# Side-chain edits in a nanobody directed at nucleoid-associated protein A2290_00525

A surface that mixes greasy and charged side chains poses a double problem: a binder must cover nonpolar groups without leaving polar ones buried and unpaired. The target here, nucleoid-associated protein A2290_00525 from Saganbacteria, combined stretches rich in methionine and leucine with many lysines and glutamates. All structures and binding outcomes below were computational estimates, and none was measured.

Target sequence: MVFGNLGNMGNMMKQAMEMQKNLKRIKDELKHARYDSEEGGVSVVVNGDMEIQEIKIPTGIDERRLEDTVKKAVNKALKKAKDDAAGKLKNITGGMSIPGLT

Starting nanobody: QVQLVESGGGLVQAGGSLRLSCAASGSVNFLLSRGWYRQAPGKQRELVAAITSGGSTNYADSVKGRFTISRDNAKNTVYLQMNSLKPGDTAVYYCNLNGILDFELVNYWGQGTQVTVSS

Folding the sequences together gives this model.
Amino acid sequence: MVFGNLGNMGNMMKQAMEMQKNLKRIKDELKHARYDSEEGGVSVVVNGDMEIQEIKIPTGIDERRLEDTVKKAVNKALKKAKDDAAGKLKNITGGMSIPGLT
Amino acid sequence: QVQLVESGGGLVQAGGSLRLSCAASGSVNFLLSRGWYRQAPGKQRELVAAITSGGSTNYADSVKGRFTISRDNAKNTVYLQMNSLKPGDTAVYYCNLNGILDFELVNYWGQGTQVTVSS
Repeated sequence: MVFGNLGNMGNMMKQAMEMQKNLKRIKDELKHARYDSEEGGVSVVVNGDMEIQEIKIPTGIDERRLEDTVKKAVNKALKKAKDDAAGKLKNITGGMSIPGLT
Repeated sequence: QVQLVESGGGLVQAGGSLRLSCAASGSVNFLLSRGWYRQAPGKQRELVAAITSGGSTNYADSVKGRFTISRDNAKNTVYLQMNSLKPGDTAVYYCNLNGILDFELVNYWGQGTQVTVSS
């Protein structure tokens, strides 16, 4: 029972439904979002589900540093994806009345 | 899935103290709040204390100054320190977790632990 008194149940149900709708919208937005990065000529694109969409490695790249460069590019793109998801969730939760806390 | 297990309830004399614990197993993607509710026979379940993921706390007026909610993130456990207990504090105490899992709101409750305060 996350809600307060029975008299407030209708309003709390509306808030929960709106929150659920917003979470679904954000999930869909993140699934279709693309986050790109570039490191040492290597470019990477990931989506909001943290799936790599592209890796492009140019010809003539220094093979001695290639593995490190690819790792850095991937982690940079993933960080952008994580930060965007966290920001969107923070905006939703920051404006919401949490049962038991207001 | 999250499971919540309360402990620390029991029989205590008025004026005494108890510390309730609520261990959580499992996790959510984003924790919103954890809390303690209580229900006495014939009464509705009421909020006792809550703590947000950011550390903000809220207390029922009837327990302010006597009860303290706290948490240990390493143990995934929240506590309710109950001091200066009164017979009116007698109830089943339930812990609660609200969060977001897989972009859905989730709410979990423990089984409850009995607190009985004798005069």

Residues are numbered sequentially along each chain, not by an antibody convention, and CDR1, CDR2 and CDR3 denote the nanobody's binding loops. All edits were to the binder. Each variant was made from, and compared with, the best design up to that point, called the parent sequence. The starting nanobody had no reliably modelled position on the target.

## Asparagine in place of Asp102, histidine in place of Phe103, isoleucine in place of Leu105

With these CDR3 edits, predicted binding went down. They removed a charge, made an aromatic ring more polar and moved a side-chain branch closer to the backbone. Neither parent nor variant docked convincingly, so contacts could not explain the decline.

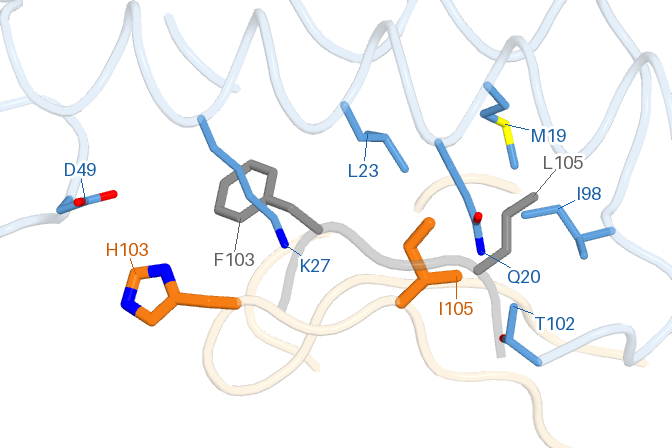
Binder His103 and Ile105 near target Met19, Gln20, Leu23 and Lys27, with old side chains gray, new ones orange and target residues blue. The close-ups each come from a single predicted structure, whose polar contacts are dashed; the text counts only contacts that most of the models share.

## Threonine in place of Leu32, leucine in place of Ala50, phenylalanine in place of Asp102

This variant looked like a step backward in predicted binding. CDR1 lost nonpolar bulk while CDR2 and CDR3 gained it, but again no dependable complex emerged to show why. The starting sequence remained the parent.

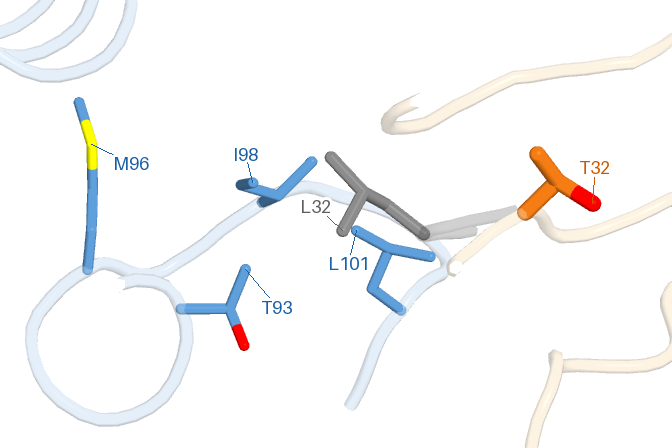
Binder Thr32 near target Thr93, Met96, Ile98 and Leu101.

## Tryptophan in place of Phe103

Following this single CDR3 edit, the nanobody was predicted to bind more strongly, and a defined pose appeared. Trp103 lay against target Leu23, Ile26, Lys27, Leu30, Ala85 and Leu89, while its backbone hydrogen-bonded to target Gln20. These helical residues offered a largely aliphatic surface, including the hydrocarbon stem of the lysine. The broader indole ring probably covered more of it than a phenyl ring could. The edit was carried forward.

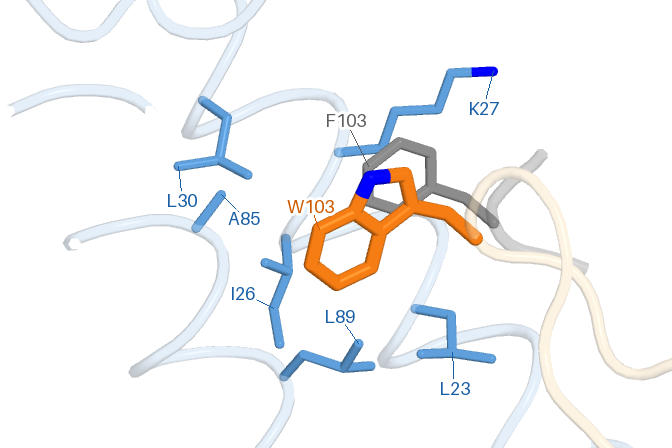
Binder Trp103 with target Leu23, Ile26, Lys27, Leu30, Ala85 and Leu89.

## Lysine in place of Ser33, glycine in place of Asn58, lysine in place of Leu105

Predicted binding fell sharply with these edits, and the pose became uncertain. In the parent, Ser33 (CDR1) and Asn58 (CDR2) had hydrogen-bonded to the backbone of target Pro99 and Gly100, respectively, in a loop near the target's C-terminus. Leu105 had rested on target Ala16, Met19 and Leu23. Disturbed hydrogen bonds and a charge on this nonpolar patch were both plausible causes.

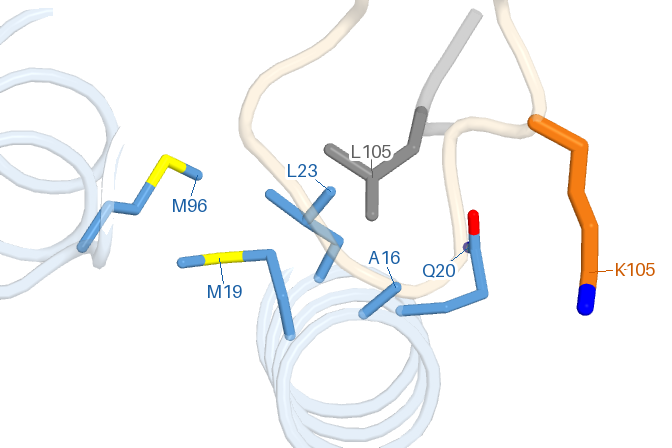
Binder Lys105, laid onto the parent's pose, near target Ala16, Met19, Gln20 and Leu23.

## Histidine in place of Phe30, leucine in place of Ile100, glutamine in place of Leu105

The variant appeared to be a large setback in modelled binding, with no trustworthy pose. Phe30 (CDR1) had touched target Leu89 and Thr93, and Ile100 (CDR3) had met target Leu23, Leu89 and Met96. Positions 30 and 105 became more polar while position 100 changed shape, so any of these edits could have spoiled the packing.

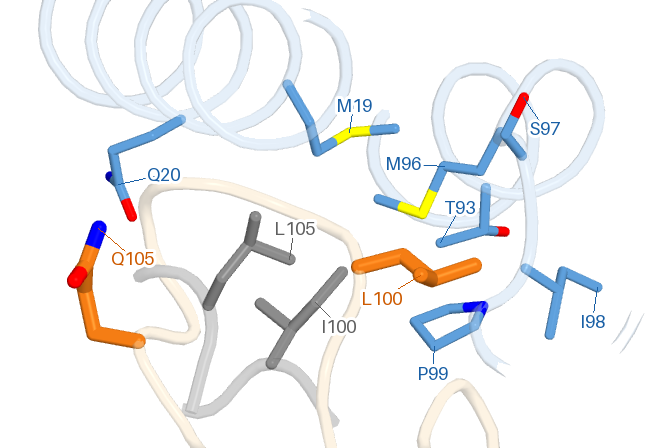
Binder Gln105 and Leu100, laid onto the parent's pose, near target Met19, Gln20, Thr93 and Met96.

## Leucine in place of Phe30, glycine in place of Asn98, threonine in place of Glu104

After these edits, the nanobody was expected to bind far more weakly and no longer docked reliably. Besides the Phe30 contacts, the parent had Asn98 against target Pro99 and Glu104 against target Gln20, both from CDR3. Glycine removed a side chain and may have loosened that loop, although its effect was not isolated.

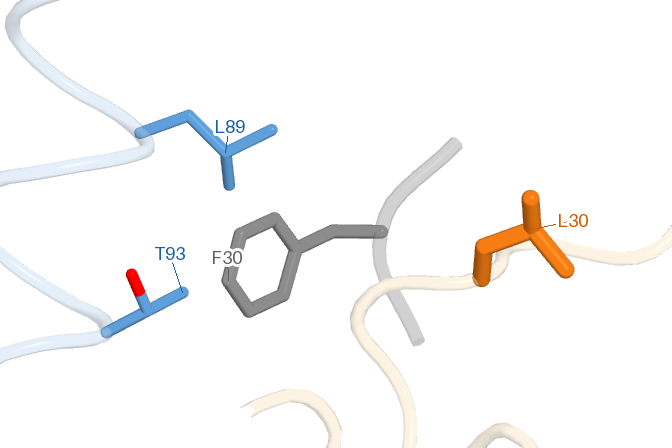
Binder Leu30, laid onto the parent's pose, near target Leu89 and Thr93.

## Leucine in place of Asn98, phenylalanine in place of Trp103, threonine in place of Glu104

Predicted binding declined with this set, and the nanobody shifted on the target. Phe103 still reached target Ile26, Lys27, Leu30 and Leu89, but lost target Leu23, Ala85 and the backbone hydrogen bond to Gln20. Leu98 made no lasting contact, Thr104 only grazed the target, and Ser33 lost its bond to target Pro99. The smaller footprint at position 103 agreed with the earlier gain from tryptophan, though the other edits may have contributed.

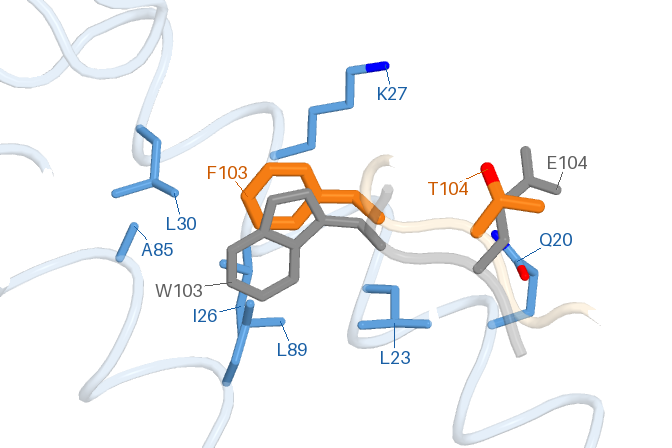
Binder Phe103 and Thr104 with target Gln20, Leu23, Ile26, Lys27, Leu30 and Leu89.

## Tryptophan in place of Leu32, methionine in place of Thr57, leucine in place of Trp103

This combination looked like a long step backward in predicted binding, leaving the pose unresolved. Leu32 had touched target Met96, whereas Thr57 (CDR2) had only brushed target Leu101. Leucine at position 103 was probably too small to span the helical patch, and the bulky Trp32 may also have crowded the interface.

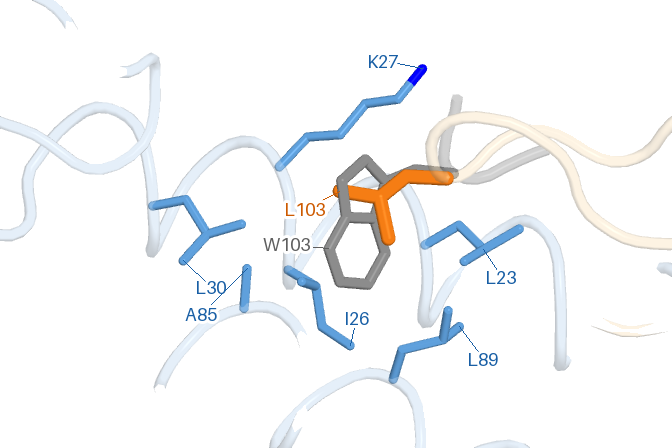
Binder Leu103 near target Leu23, Ile26, Lys27, Leu30, Ala85 and Leu89.

## Asparagine in place of Ala50

Following this CDR2 edit, the nanobody was predicted to bind about as strongly as before. Alanine had packed against target Gly100, and asparagine hydrogen-bonded to that residue's backbone. However, the pose moved: Ser33 lost its bond to target Pro99, and binder Leu47 and Thr52 parted from target Gly100 and Ile98, respectively. Gain and losses apparently cancelled, and the edit was not retained.

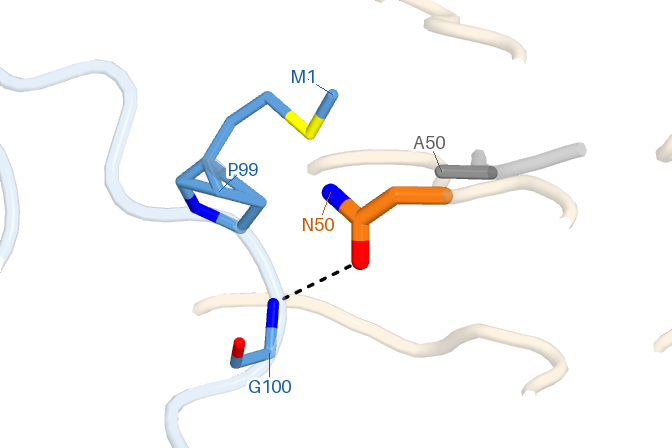
Binder Asn50 with target Pro99 and Gly100.

## Asparagine in place of Ser33, leucine in place of Ile100, arginine in place of Glu104

Computed binding dropped steeply with these edits, and no credible pose remained. They lengthened the side chain bonded to target Pro99, reshaped the one beside target Leu23 and Leu89, and reversed the charge next to target Gln20. The costs could not be separated.

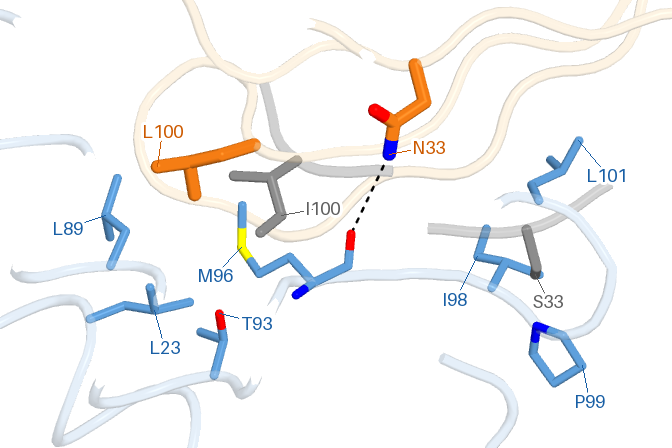
Binder Leu100 and Asn33 near target Leu23, Leu89, Met96 and Pro99.

## Aspartate in place of Phe30, arginine in place of Ser56, leucine in place of Ile100

The variant seemed a step backward in predicted binding and also lacked a reliable pose. Ser56 (CDR2) had scarcely reached target Leu101. Aspartate put a charge where a ring had met target Leu89, a likely mismatch. Leucine at position 100 had again accompanied a decline, but always with other edits.

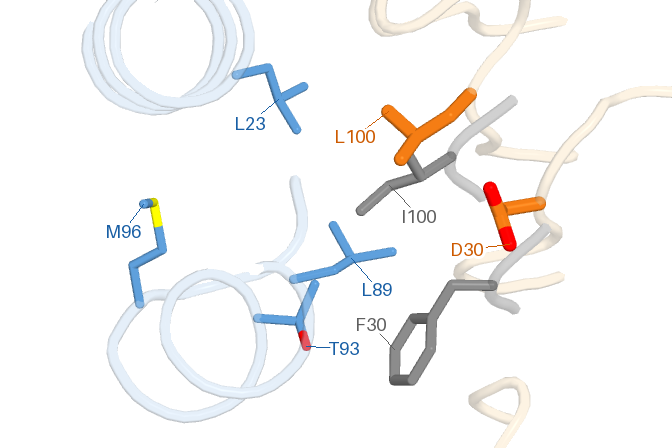
Binder Leu100 and Asp30 near target Leu23, Leu89, Thr93 and Met96.

## Aspartate in place of Asn29, leucine in place of Phe30, histidine in place of Asn98

Following these edits, modelled binding was stronger, and all three were carried forward. The contacts hardly explained the gain. Asp29 (CDR1) still only skimmed target Leu89, Leu30 kept target Leu89 and Thr93, and His98 stayed on target Pro99, while binder Leu47 lost target Gly100. Leucine could evidently serve at position 30, suggesting that its earlier poor showing depended on the accompanying edits.

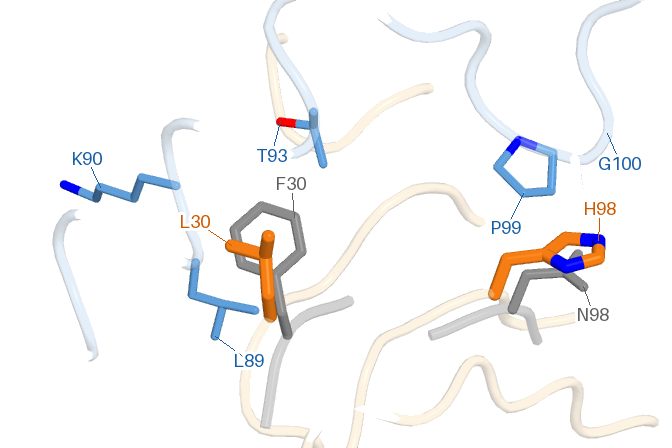
Binder Leu30 and His98 with target Leu89, Thr93, Pro99 and Gly100.

## Leucine in place of Asp29, histidine in place of Asn58, serine in place of Leu105

Predicted binding went down greatly with this set, and the defined pose disappeared. Asp29 had been peripheral, and Asn58 had lain against target Leu101. Serine was too short and polar to cover target Ala16, Met19 and Leu23 as leucine had, making it a likely contributor.

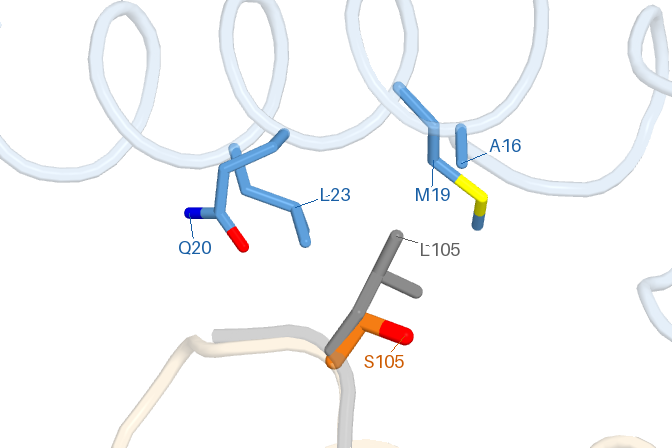
Binder Ser105, laid onto the parent's pose, near target Ala16, Met19, Gln20 and Leu23.

## Aspartate in place of Trp103

This edit alone looked like a major setback for predicted binding, with no convincing complex. In this parent, the indole had covered its earlier partners and also target Lys88. A small carboxylate would leave that hydrocarbon surface uncovered and be costly to bury. The nearby target Lys27 and Lys88 apparently offered no adequate compensation.

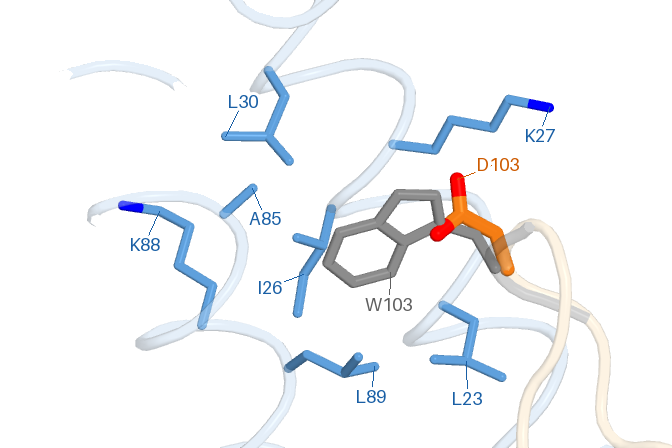
Binder Asp103, laid onto the parent's pose, near target Leu23, Lys27, Lys88 and Leu89.

## Methionine in place of Thr52, tyrosine in place of His98, isoleucine in place of Trp103

After these edits, the nanobody was predicted to bind much more weakly, and its placement was uncertain. Thr52 (CDR2) had touched target Ile98 and Leu101, and His98 had met target Pro99; both were enlarged. As with leucine, the result suggested that hydrophobicity without breadth was insufficient at position 103, although the edit was not isolated.

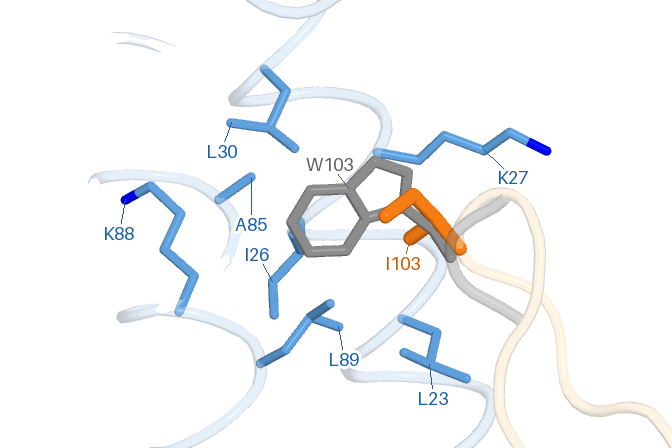
Binder Ile103 near target Leu23, Ile26, Lys27, Leu30 and Leu89.

## Asparagine in place of Ala50, asparagine in place of Thr52, valine in place of Ile100

Predicted binding went up with these edits, and all were carried forward. Val100 preserved the packing on target Leu23 and Leu89, while the pose shifted along the target's C-terminal loop. Asn50 settled against target Gly100, and Asn52 exchanged threonine's contacts for packing and a hydrogen bond to the backbone of target Thr102.

Ser33 switched its hydrogen bond from target Pro99 to the backbone of target Leu101, and His98 left Pro99 to bond with the backbone of target Gly100. A salt bridge between binder Asp102 and target Lys27 was lost. Better pairing with the exposed loop backbone plausibly outweighed that loss, but no single edit could be credited.

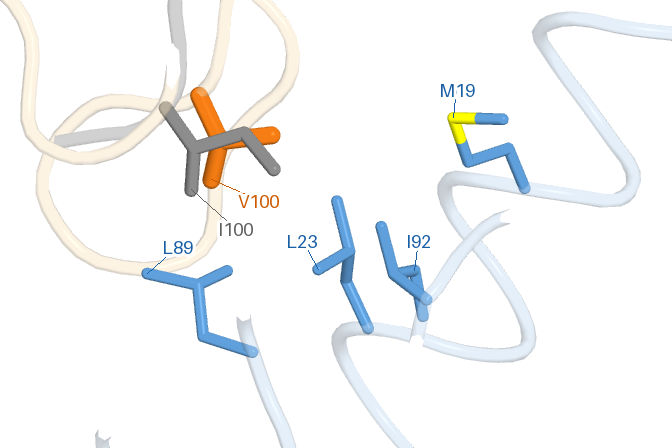
Binder Val100 with target Met19, Leu23, Leu89 and Ile92.

## Methionine in place of Arg34, aspartate in place of Leu101, threonine in place of Glu104

The variant looked essentially unchanged in predicted binding and was not retained. Binder positions 34 (CDR1) and 101 (CDR3) had no persistent target contact before or after, and position 104 merely brushed target Gln20 and Leu23. This probably explained their tolerance of altered charge. The salt bridge from binder Asp102 to target Lys27 returned without evident net benefit.

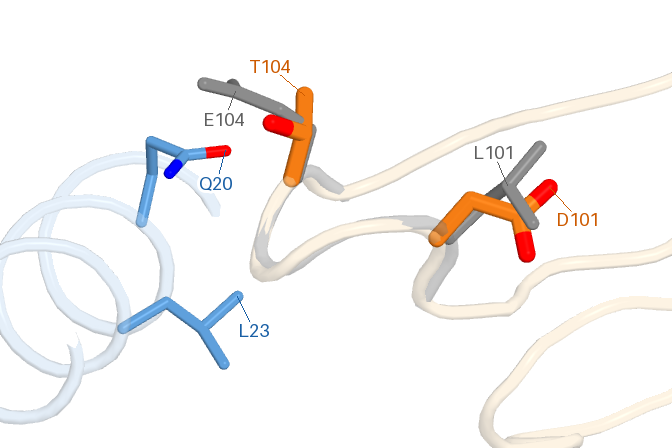
Binder Thr104 and Asp101, shown with target Gln20 and Leu23.

## Threonine in place of Leu105

Following this single edit, binding was predicted to be far weaker, and the pose could no longer be trusted. Leu105 had packed against target Ala16, Met19, Gln20 and Leu23, with its backbone hydrogen-bonded to Gln20. Threonine, shorter and bearing a hydroxyl, probably could not fill that space. This isolated a sensitivity that the combined edits had only suggested.

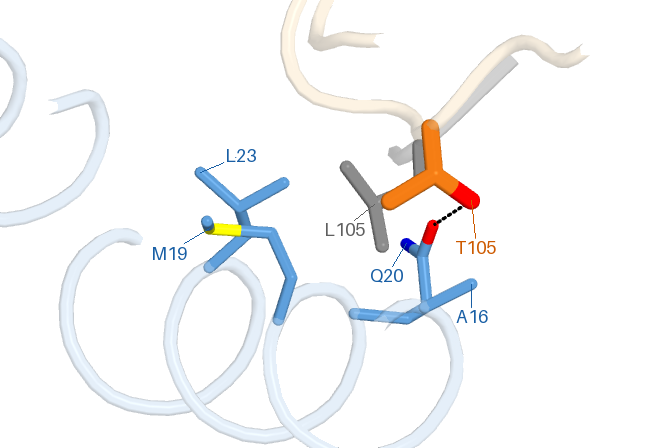
Binder Thr105 near target Ala16, Met19, Gln20 and Leu23.

## Aspartate in place of Asn50, threonine in place of Val100, arginine in place of Leu105

Modelled binding fell heavily with these edits, and no dependable pose survived. They placed a negative charge by target Gly100, a hydroxyl by target Leu23 and Leu89, and a positive charge on the patch around target Met19. Each could have been costly to shield from water.

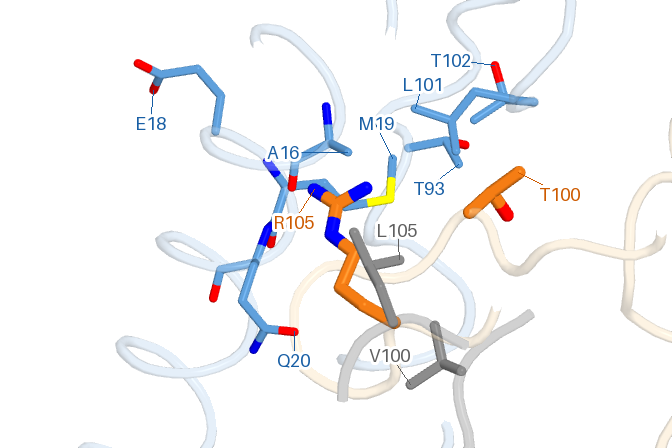
Binder Arg105 and Thr100, laid onto the parent's pose, near target Ala16, Met19, Gln20 and Thr93.

## The resulting design and what the target favored

The best design carried Asp29, Leu30, Asn50, Asn52, His98, Val100 and Trp103. It was predicted to bind far better than the starting nanobody, although the modelled interface was only moderately certain.

Final sequence: QVQLVESGGGLVQAGGSLRLSCAASGSVDLLLSRGWYRQAPGKQRELVANINSGGSTNYADSVKGRFTISRDNAKNTVYLQMNSLKPGDTAVYYCNLHGVLDWELVNYWGQGTQVTVSS

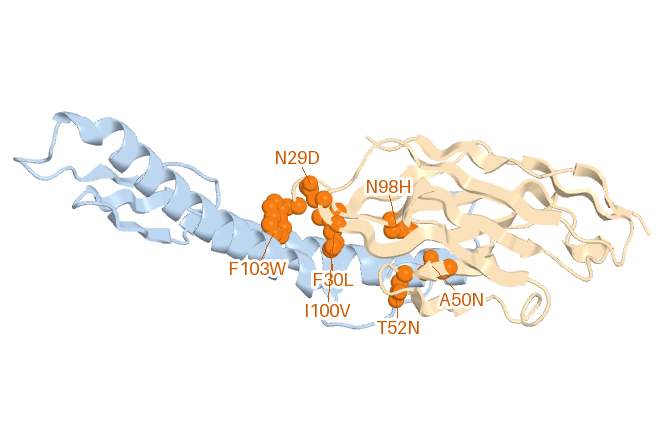
The final complex, with the target pale blue, the binder pale orange and side chains that differ from the start as orange spheres.

The predictions favored two nonpolar anchors in CDR3, each with a backbone hydrogen bond to target Gln20: a broad tryptophan at position 103 over target Leu23, Ile26, Lys27, Leu30 and Leu89, and leucine at position 105 over target Ala16, Met19 and Leu23. These had the firmest support, since single edits tested both. Beside them, the models favored valine or isoleucine at binder position 100 and leucine or phenylalanine at binder position 30, both against target Leu89.

Along the target's C-terminal loop, the favored arrangement used modestly sized polar side chains. Binder Ser33, Asn52 and His98 bonded to the backbone, while Asn50, Asn58 and the nonpolar Leu32 packed alongside, though this support came mostly from combined edits. Binder positions 34, 101 and 104 appeared more forgiving. The predictions argued against shrinking Trp103, replacing Leu105 with a polar or charged residue, or giving up nonpolar packing in the hope of pairing with the target's lysines.